A binder at this site has to cover a helical surface where aromatic and aliphatic side chains lie close to charged ones, burying the greasy parts without stranding a charge. The target is hydrogenase maturation factor HypA from a Thermoplasmatota archaeon, and the binder is a 117-residue nanobody. Every structure and binding outcome described here is a computational prediction, not a measurement.

Target sequence: MEAYRKETMHEYSVMRQLVSALLDELEEKGVNKAKEVRIEVGELSFLGNEQLKFAFRTLSKDTILEGAELKVINVESKVRCEECGYEGSVNYSDDPAFHYNVPVISCPECGSNPDIIKGKETKIVGVTAVEEDDET

Starting nanobody: QVQLQESGGGLVQAGGSLRLSCKASGIILSLFITTWYRQAPGKERELVALIARSGDTMTVDSVKGRFTISRDNVQNTVYLEMNNLKPEDTAVYYCNAFRVRRGKEYWGQGTQVTVSS

The two are predicted to dock like this:
Amino acid sequence: MEAYRKETMHEYSVMRQLVSALLDELEEKGVNKAKEVRIEVGELSFLGNEQLKFAFRTLSKDTILEGAELKVINVESKVRCEECGYEGSVNYSDDPAFHYNVPVISCPECGSNPDIIKGKETKIVGVTAVEEDDET
Amino acid sequence: QVQLQESGGGLVQAGGSLRLSCKASGIILSLFITTWYRQAPGKERELVALIARSGDTMTVDSVKGRFTISRDNVQNTVYLEMNNLKPEDTAVYYCNAFRVRRGKEYWGQGTQVTVSS
Repeated sequence: MEAYRKETMHEYSVMRQLVSALLDELEEKGVNKAKEVRIEVGELSFLGNEQLKFAFRTLSKDTILEGAELKVINVESKVRCEECGYEGSVNYSDDPAFHYNVPVISCPECGSNPDIIKGKETKIVGVTAVEEDDET
Repeated sequence: QVQLQESGGGLVQAGGSLRLSCKASGIILSLFITTWYRQAPGKERELVALIARSGDTMTVDSVKGRFTISRDNVQNTVYLEMNNLKPEDTAVYYCNAFRVRRGKEYWGQGTQVTVSS
């Protein structure tokens, strides 16, 4: 039985990638200041919301994101099991010492290794910009 | 010219302590996010600890309670105090200075830490 293995990235590493890409995009679009950034966090990423917010504040300092609020939207998993045809969410084993160990994910109906359809990505889904009034 | 110089590595018995130093020249570390990474042979480089520009710190769970990051702004130096060292802490430790604006990033050469049983 092959169990799902998700390579766990630390919240800072994930947020550094997201913030860097976001700043490049906002610069291209001429955005000068943001007040809110919204991210979707997949359940199967196992990222902590408070650690993500800390990383965002740390990385946003001295940028157009400074002071912006990070809104975290948690996304439930969806899997498809080709062995038994199950499609739906999944429970996973949860060990309190697991922060750097990836939980084992298996089909809740048959125990086989399911395909993950949804819930392993973390992505920016929206930004609320502050309009600067360049006319008085 | 920007340079990060790590020092303080070496061979130590399990349960021992080491203090790593990362001294910068050419930049002011308090303007950067400073991070310690480590890389064991055959493994990917992993984050260990971070100190923000504000002085707020974070350590990864595997070293929480054993490692402490700190910064001395007068000496322009960031430290990693490592206590209760374990063989799995054996790695090359790298200092990284990162500033999100303009993508400025600097790496030290690394210092070897070896923890024997």

Numbering runs sequentially along each chain and does not follow an antibody scheme. On the target, helices present Y12, R16, V19, S20, L23, F54, T58 and L59, while H10, K61, D62 and T63 lie in loops. Each step makes one or two swaps in the working design, the best nanobody so far, and is compared with it.

## Step 1: CDR2 positions 50 and 57

The L50->W + T57->S variant is predicted to bind the target far less tightly than the working design. Binder L50 packs against target Y12 and F54, while binder T57 only grazes target F54. The variant has no reliable pose, so its contacts cannot be read. A bulky indole may not fit between the two aromatic rings, though the serine could also contribute. Neither swap is kept.

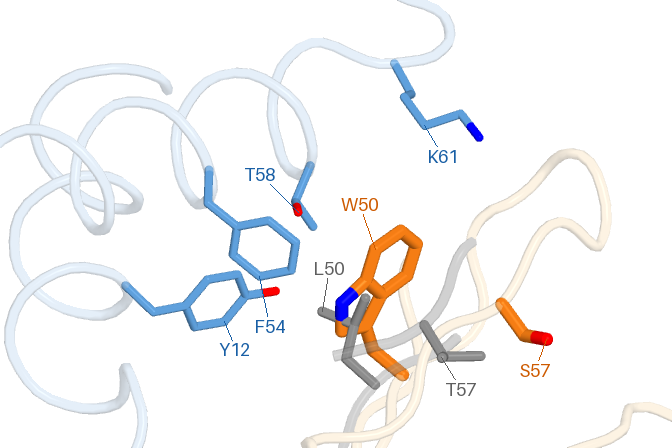
L50->W + T57->S near target Y12, F54, T58 and K61, with old side chains in gray, new ones in orange and target residues in blue. Here and below, any dashes link polar atoms that lie close in one sampled model; the text goes by what most predictions agree on, which may be fewer bonds.

## Step 2: CDR3 positions 98 and 105

Predicted binding after F98->E + E105->D deteriorates sharply. Binder F98 lies against target R16 and L59, and binder E105 forms a salt bridge with the same arginine. No trustworthy complex emerges for the variant. Glutamate could in principle pair with an arginine, but it is a poor cover for a leucine, and the shorter aspartate may not reach its partner. Both swaps are dropped.

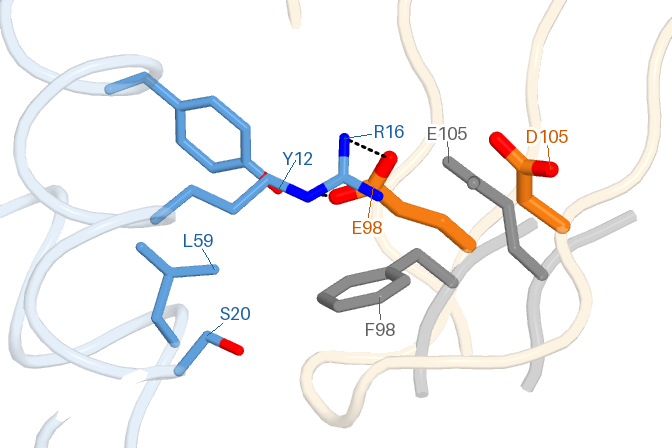
F98->E + E105->D beside target Y12, R16, S20 and L59.

## Step 3: CDR2 position 53

R53->M is expected to strengthen the complex. Binder R53 packs against target D62 and forms a salt bridge with it, whereas methionine rests against target K61. The likely reading is that a flexible, neutral chain suits the hydrocarbon stem of the lysine and removes a positive charge from its neighbourhood. An exposed salt bridge can be worth little, since water competes for both partners. M53 joins the working design.

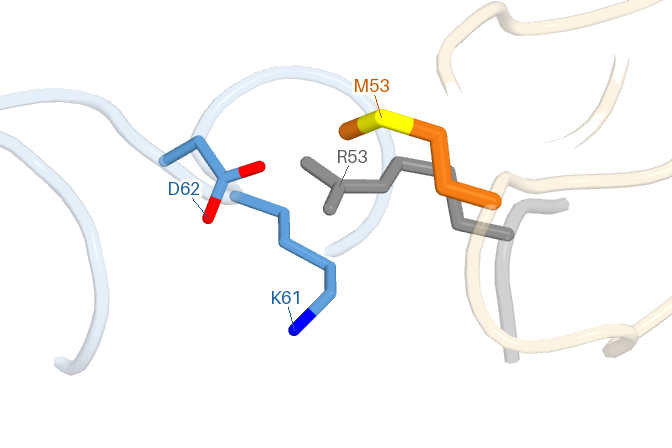
R53->M next to target K61 and D62.

## Step 4: CDR1 position 33 and CDR3 position 96

The predicted outcome of I33->Q + N96->S is a large loss of binding. Binder I33 sits against target Y12, T58 and L59, while binder N96 only brushes target R16. The variant cannot be placed on the target with confidence. A polar amide in that mostly nonpolar cluster is the more plausible cause, although the swaps are not tested apart. The working design stays as it is.

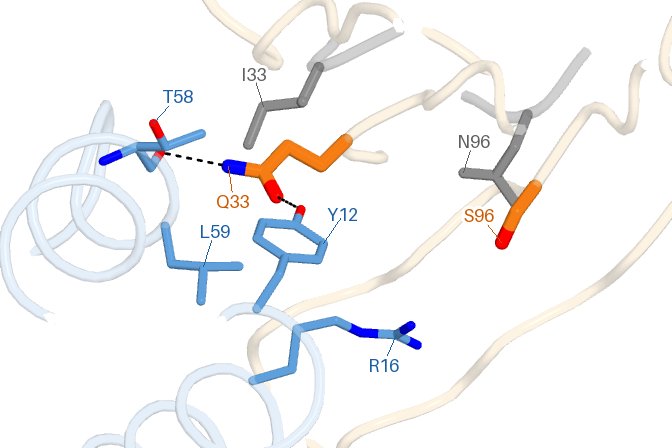
I33->Q + N96->S with target Y12, R16, T58 and L59.

## Step 5: CDR2 position 50 and CDR3 position 98

The L50->R + F98->M variant is modelled as binding much less tightly than the working design. Beforehand, binder L50 contacts target Y12, and binder F98 covers target R16 and L59. Afterwards there is no dependable pose. Arginine may bury a charge on the aromatic patch, and methionine gives up the flat ring face that can lie along an arginine. Either could account for the result, and neither is carried forward.

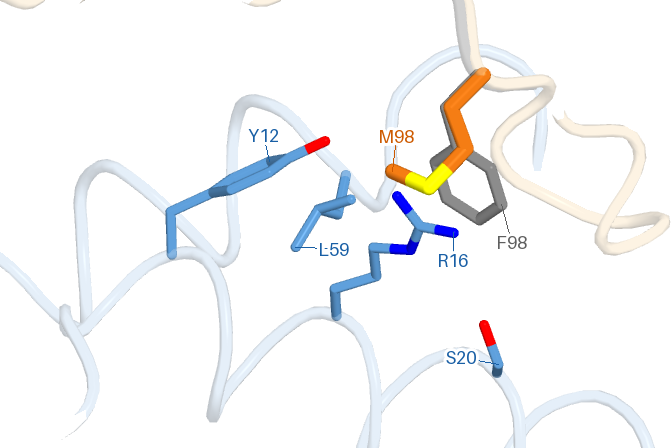
F98->M near target Y12, R16, S20 and L59, with the variant overlaid on the earlier design's pose.

## Step 6: CDR1 position 33 and CDR3 position 100

Computed binding after I33->Y + V100->W falls steeply. Binder Y33 keeps the isoleucine's contact with target L59 and hydrogen-bonds to the backbone of target L59 and K61, but loses target Y12 and T58. Binder W100 spreads over target R16, V19, S20, L23 and L59, where valine packed only on L59.

The nanobody also shifts. Its R101 gains a salt bridge with target E27, but its L47 and M58 leave target H10, and its M53 leaves target K61. The two large rings seem to make their new contacts at the cost of the original fit. Both are discarded.

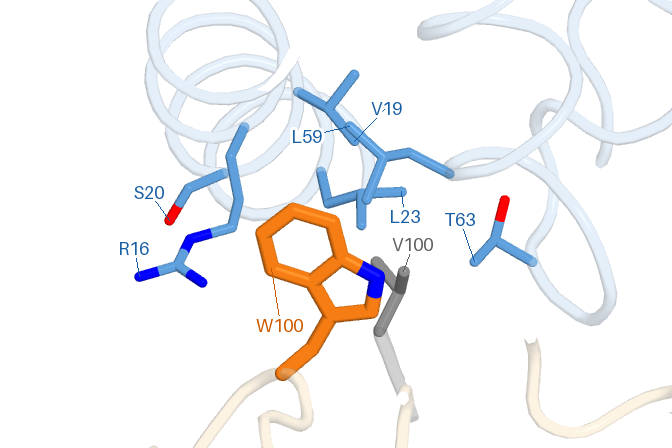
V100->W against target R16, V19, S20, L23, L59 and T63.

## Step 7: CDR3 positions 98 and 100

F98->Y + V100->A is expected to make the complex stronger. Binder Y98 packs on target R16 and L59 just as phenylalanine does. Alanine at binder position 100 trades valine's packing on target L59 for light touches on target V19, L23, L59 and T63, and binder M58 loses its contact with target H10.

These contacts do not by themselves explain a gain. Tyrosine keeps the ring while adding a polar tip, and alanine may let the loop settle more easily, but neither can be credited alone. Both enter the working design.

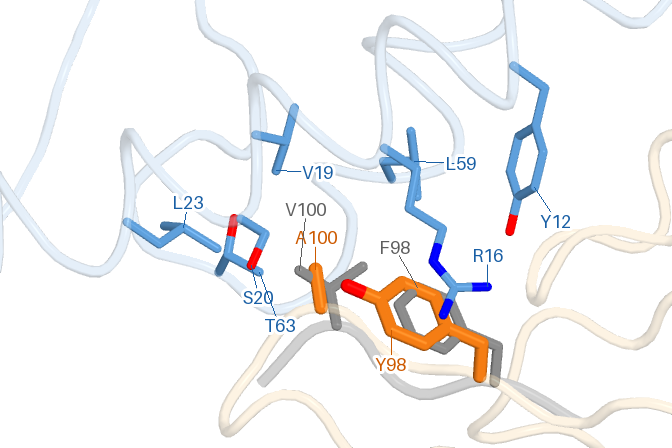
F98->Y + V100->A among target Y12, R16, V19, S20, L23, L59 and T63.

## Step 8: CDR2 positions 54 and 56

The computed outcome of S54->D + D56->E is no real change in binding. Binder S54 has no steady contact, whereas aspartate there packs against target K61. Binder E56 keeps the contact that D56 makes with target F54 and adds a salt bridge to target R57. Both acids find basic neighbours, but the cost of shedding water may cancel the benefit. The pair is not adopted.

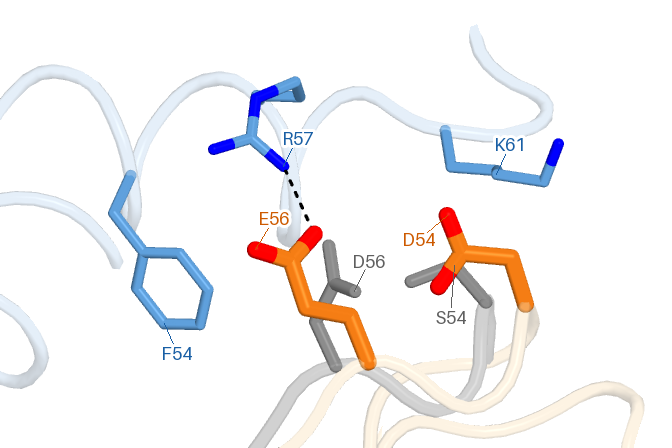
S54->D + D56->E near target F54, R57 and K61.

## Step 9: CDR1 position 33 and CDR2 position 56

The I33->L + D56->E variant is predicted to bind far more weakly than the working design. With no credible pose, nothing can be said about what replaces the packing of binder I33 on target Y12, T58 and L59, or of binder D56 on target F54. Because D56->E is tolerated in the step 8 pair, suspicion falls on the leucine. It matches isoleucine in size but branches one carbon further out, which suggests that shape matters here as well as hydrophobicity. Neither swap stays.

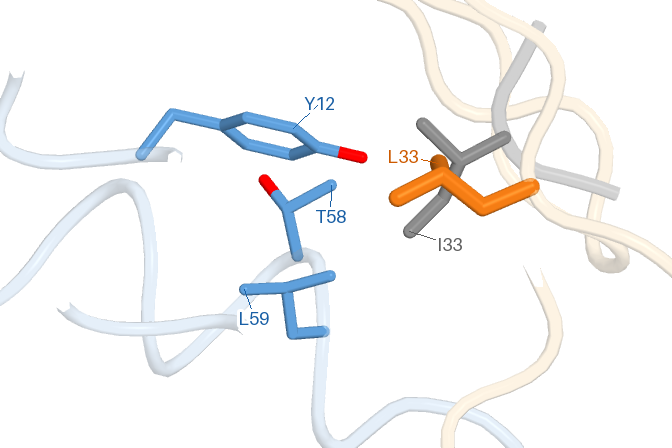
I33->L facing target Y12, T58 and L59.

## Step 10: CDR2 position 53

Modelled binding after M53->I worsens greatly. Both side chains pack against target K61, so the contacts offer no explanation. Isoleucine is shorter and branches next to the backbone, and it may strain the CDR2 loop or follow the lysine less closely than methionine can. The nanobody keeps M53.

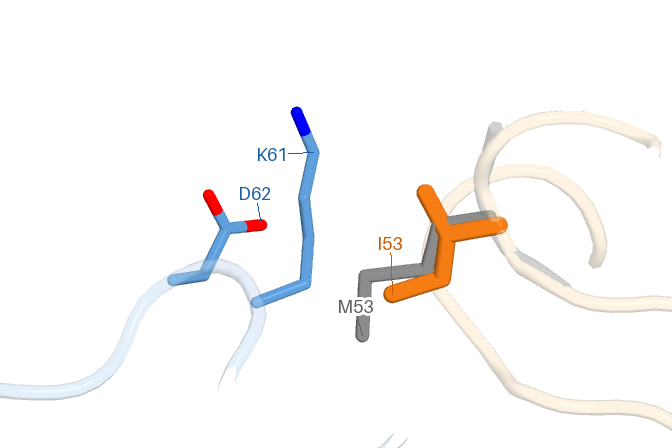
M53->I beside target K61 and D62.

## Step 11: CDR2 position 50 and CDR3 position 98

L50->I + Y98->Q is expected to weaken the complex severely. In the working design, binder L50 meets target Y12 and binder Y98 lies over target R16 and L59, but the variant yields no convincing arrangement. Glutamine removes the aromatic face, and isoleucine moves a branch closer to the backbone. Their shares of the loss cannot be separated, and both are set aside.

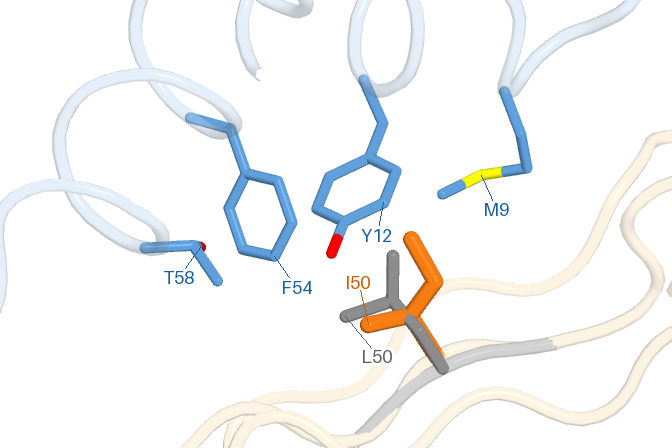
L50->I near target M9, Y12, F54 and T58, with the variant superimposed on the earlier design's pose.

## Step 12: CDR3 position 100

The predicted result of A100->L is a major loss of binding. Where alanine only skims the surface, binder L100 packs on target V19 and L23 and makes a backbone hydrogen bond with target S20. The nanobody moves, however. Binder Y37 picks up target M9, binder L50 picks up target T58, and binder S54 makes a backbone hydrogen bond with target D62, while binder I33 loses target Y12, T58 and L59 altogether.

This single swap suggests that extra bulk at position 100 levers CDR1 off its patch, in line with the shift seen with tryptophan in step 6. A100 remains.

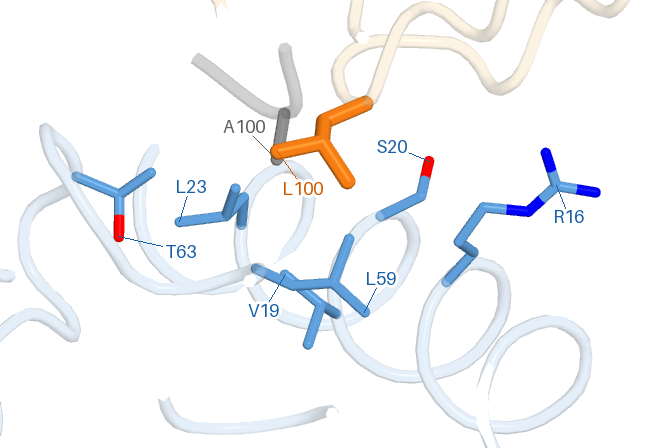
A100->L with target R16, V19, S20, L23, L59 and T63.

## Step 13: CDR3 positions 99 and 101

The R99->H + R101->N variant is computed to bind about as tightly as the working design. In that design, binder R99 has no steady contact and binder R101 forms a salt bridge with target D62. In the variant, binder H99 packs on target D62, while binder N101 hydrogen-bonds to that residue's backbone and packs on target T63. Neutral polar contacts appear able to stand in for the ion pair at this loop. With no gain, both arginines stay.

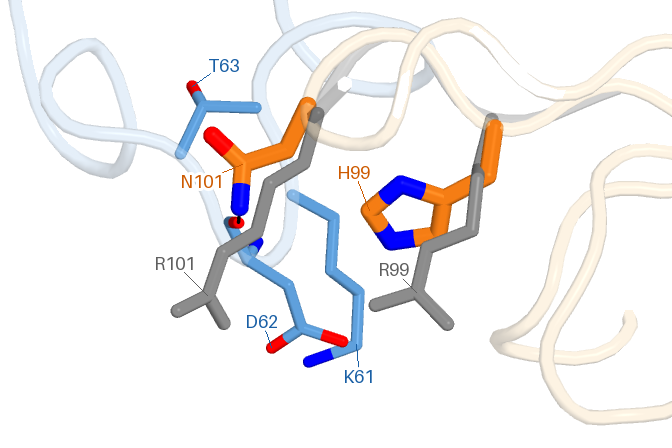
R99->H + R101->N along target K61, D62 and T63.

## Step 14: CDR2 positions 53 and 58

Predicted binding after M53->Y + M58->V drops heavily. Binder Y53 still packs on target K61, and binder V58 touches target M9 and F54 as methionine does. The unchanged partners leave the loss unexplained. One possibility is that a rigid ring and a short, branched chain mould to these surfaces less well than two flexible methionines. Neither swap is retained.

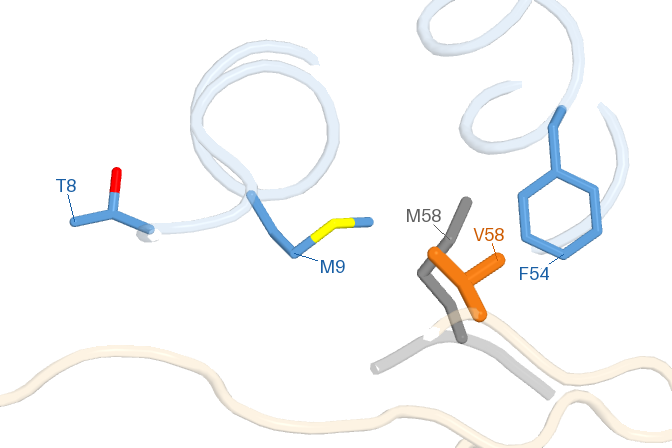
M58->V near target T8, M9 and F54.

## Step 15: CDR2 positions 52 and 54

A52->S + S54->D is expected to strengthen the complex. Binder A52 packs on target T58, which serine touches only lightly. Binder position 54 goes from having no steady partner to packing against target K61 and forming a salt bridge with it, and binder M58 regains target H10.

The same aspartate makes no salt bridge and brings no net gain in step 8, where it comes with D56->E. Serine may help orient the loop for the ion pair, so the credit goes to the combination. Both swaps pass into the working design.

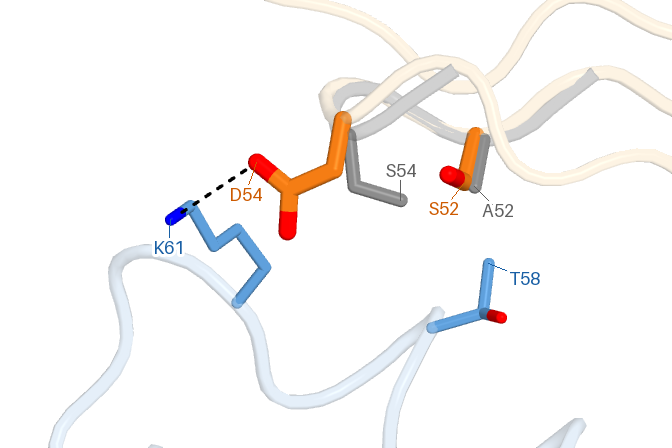
A52->S + S54->D beside target T58 and K61.

## Step 16: CDR1 position 33 and CDR2 position 50

The modelled outcome of I33->G + L50->Y is a large loss of binding. Binder I33 and L50 together cover target Y12, F54, T58 and L59, and the variant has no well-defined pose. Glycine probably leaves a hollow that a larger ring at the neighbouring position cannot fill in the same shape. Both swaps are dropped.

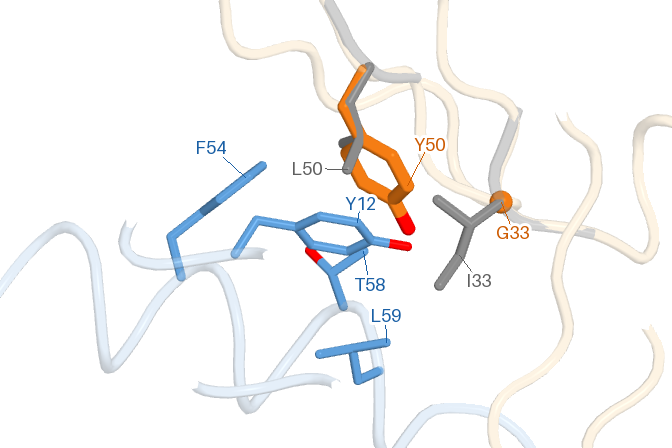
I33->G + L50->Y near target Y12, F54, T58 and L59, with the variant laid over the earlier design's pose.

## The resulting design

The best design is the one from step 15, which carries A52->S + R53->M + S54->D + F98->Y + V100->A. It is predicted to bind far better than the starting nanobody, and its interface is modelled with confidence.

Final nanobody: QVQLQESGGGLVQAGGSLRLSCKASGIILSLFITTWYRQAPGKERELVALISMDGDTMTVDSVKGRFTISRDNVQNTVYLEMNNLKPEDTAVYYCNAYRARRGKEYWGQGTQVTVSS

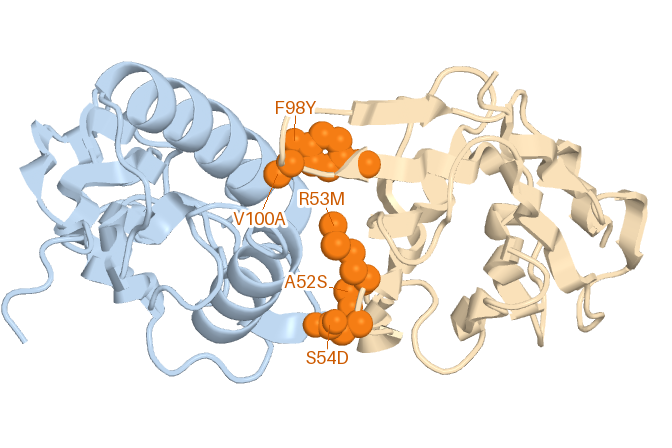
The whole final complex, with the target in pale blue, the binder in pale orange and side chains that differ from the start as orange spheres.

## What this target wants

The predictions favor a closely fitted nonpolar core. Binder I33 covers target Y12, T58 and L59, and binder L50 covers target Y12 and F54. Around them, binder L47 meets target H10 and Y12, and binder M58 meets target H10 and F54. Every variant that changes position 33 or 50 is predicted to bind far worse, even with an isomer, although each also carries a second swap.

In CDR3, they favor an aromatic ring at position 98 over target R16 and L59, with binder E105 paired to that arginine. Position 100 does best small, with alanine in the best design and valine tolerated.

At the target's K61 and D62 loop, they favor a flexible, neutral methionine at binder position 53 and, together with S52, an aspartate at 54 to pair with the lysine. Binder positions 99 and 101 appear more forgiving, accepting either arginines or the neutral polar pair tried.

The predictions argue against resizing the core or putting polar groups in it, removing the ring at 98, placing isoleucine at 53, and adding bulk at 100. New contacts are a poor bargain when they shift the nanobody off the target's Y12, T58 and L59 patch.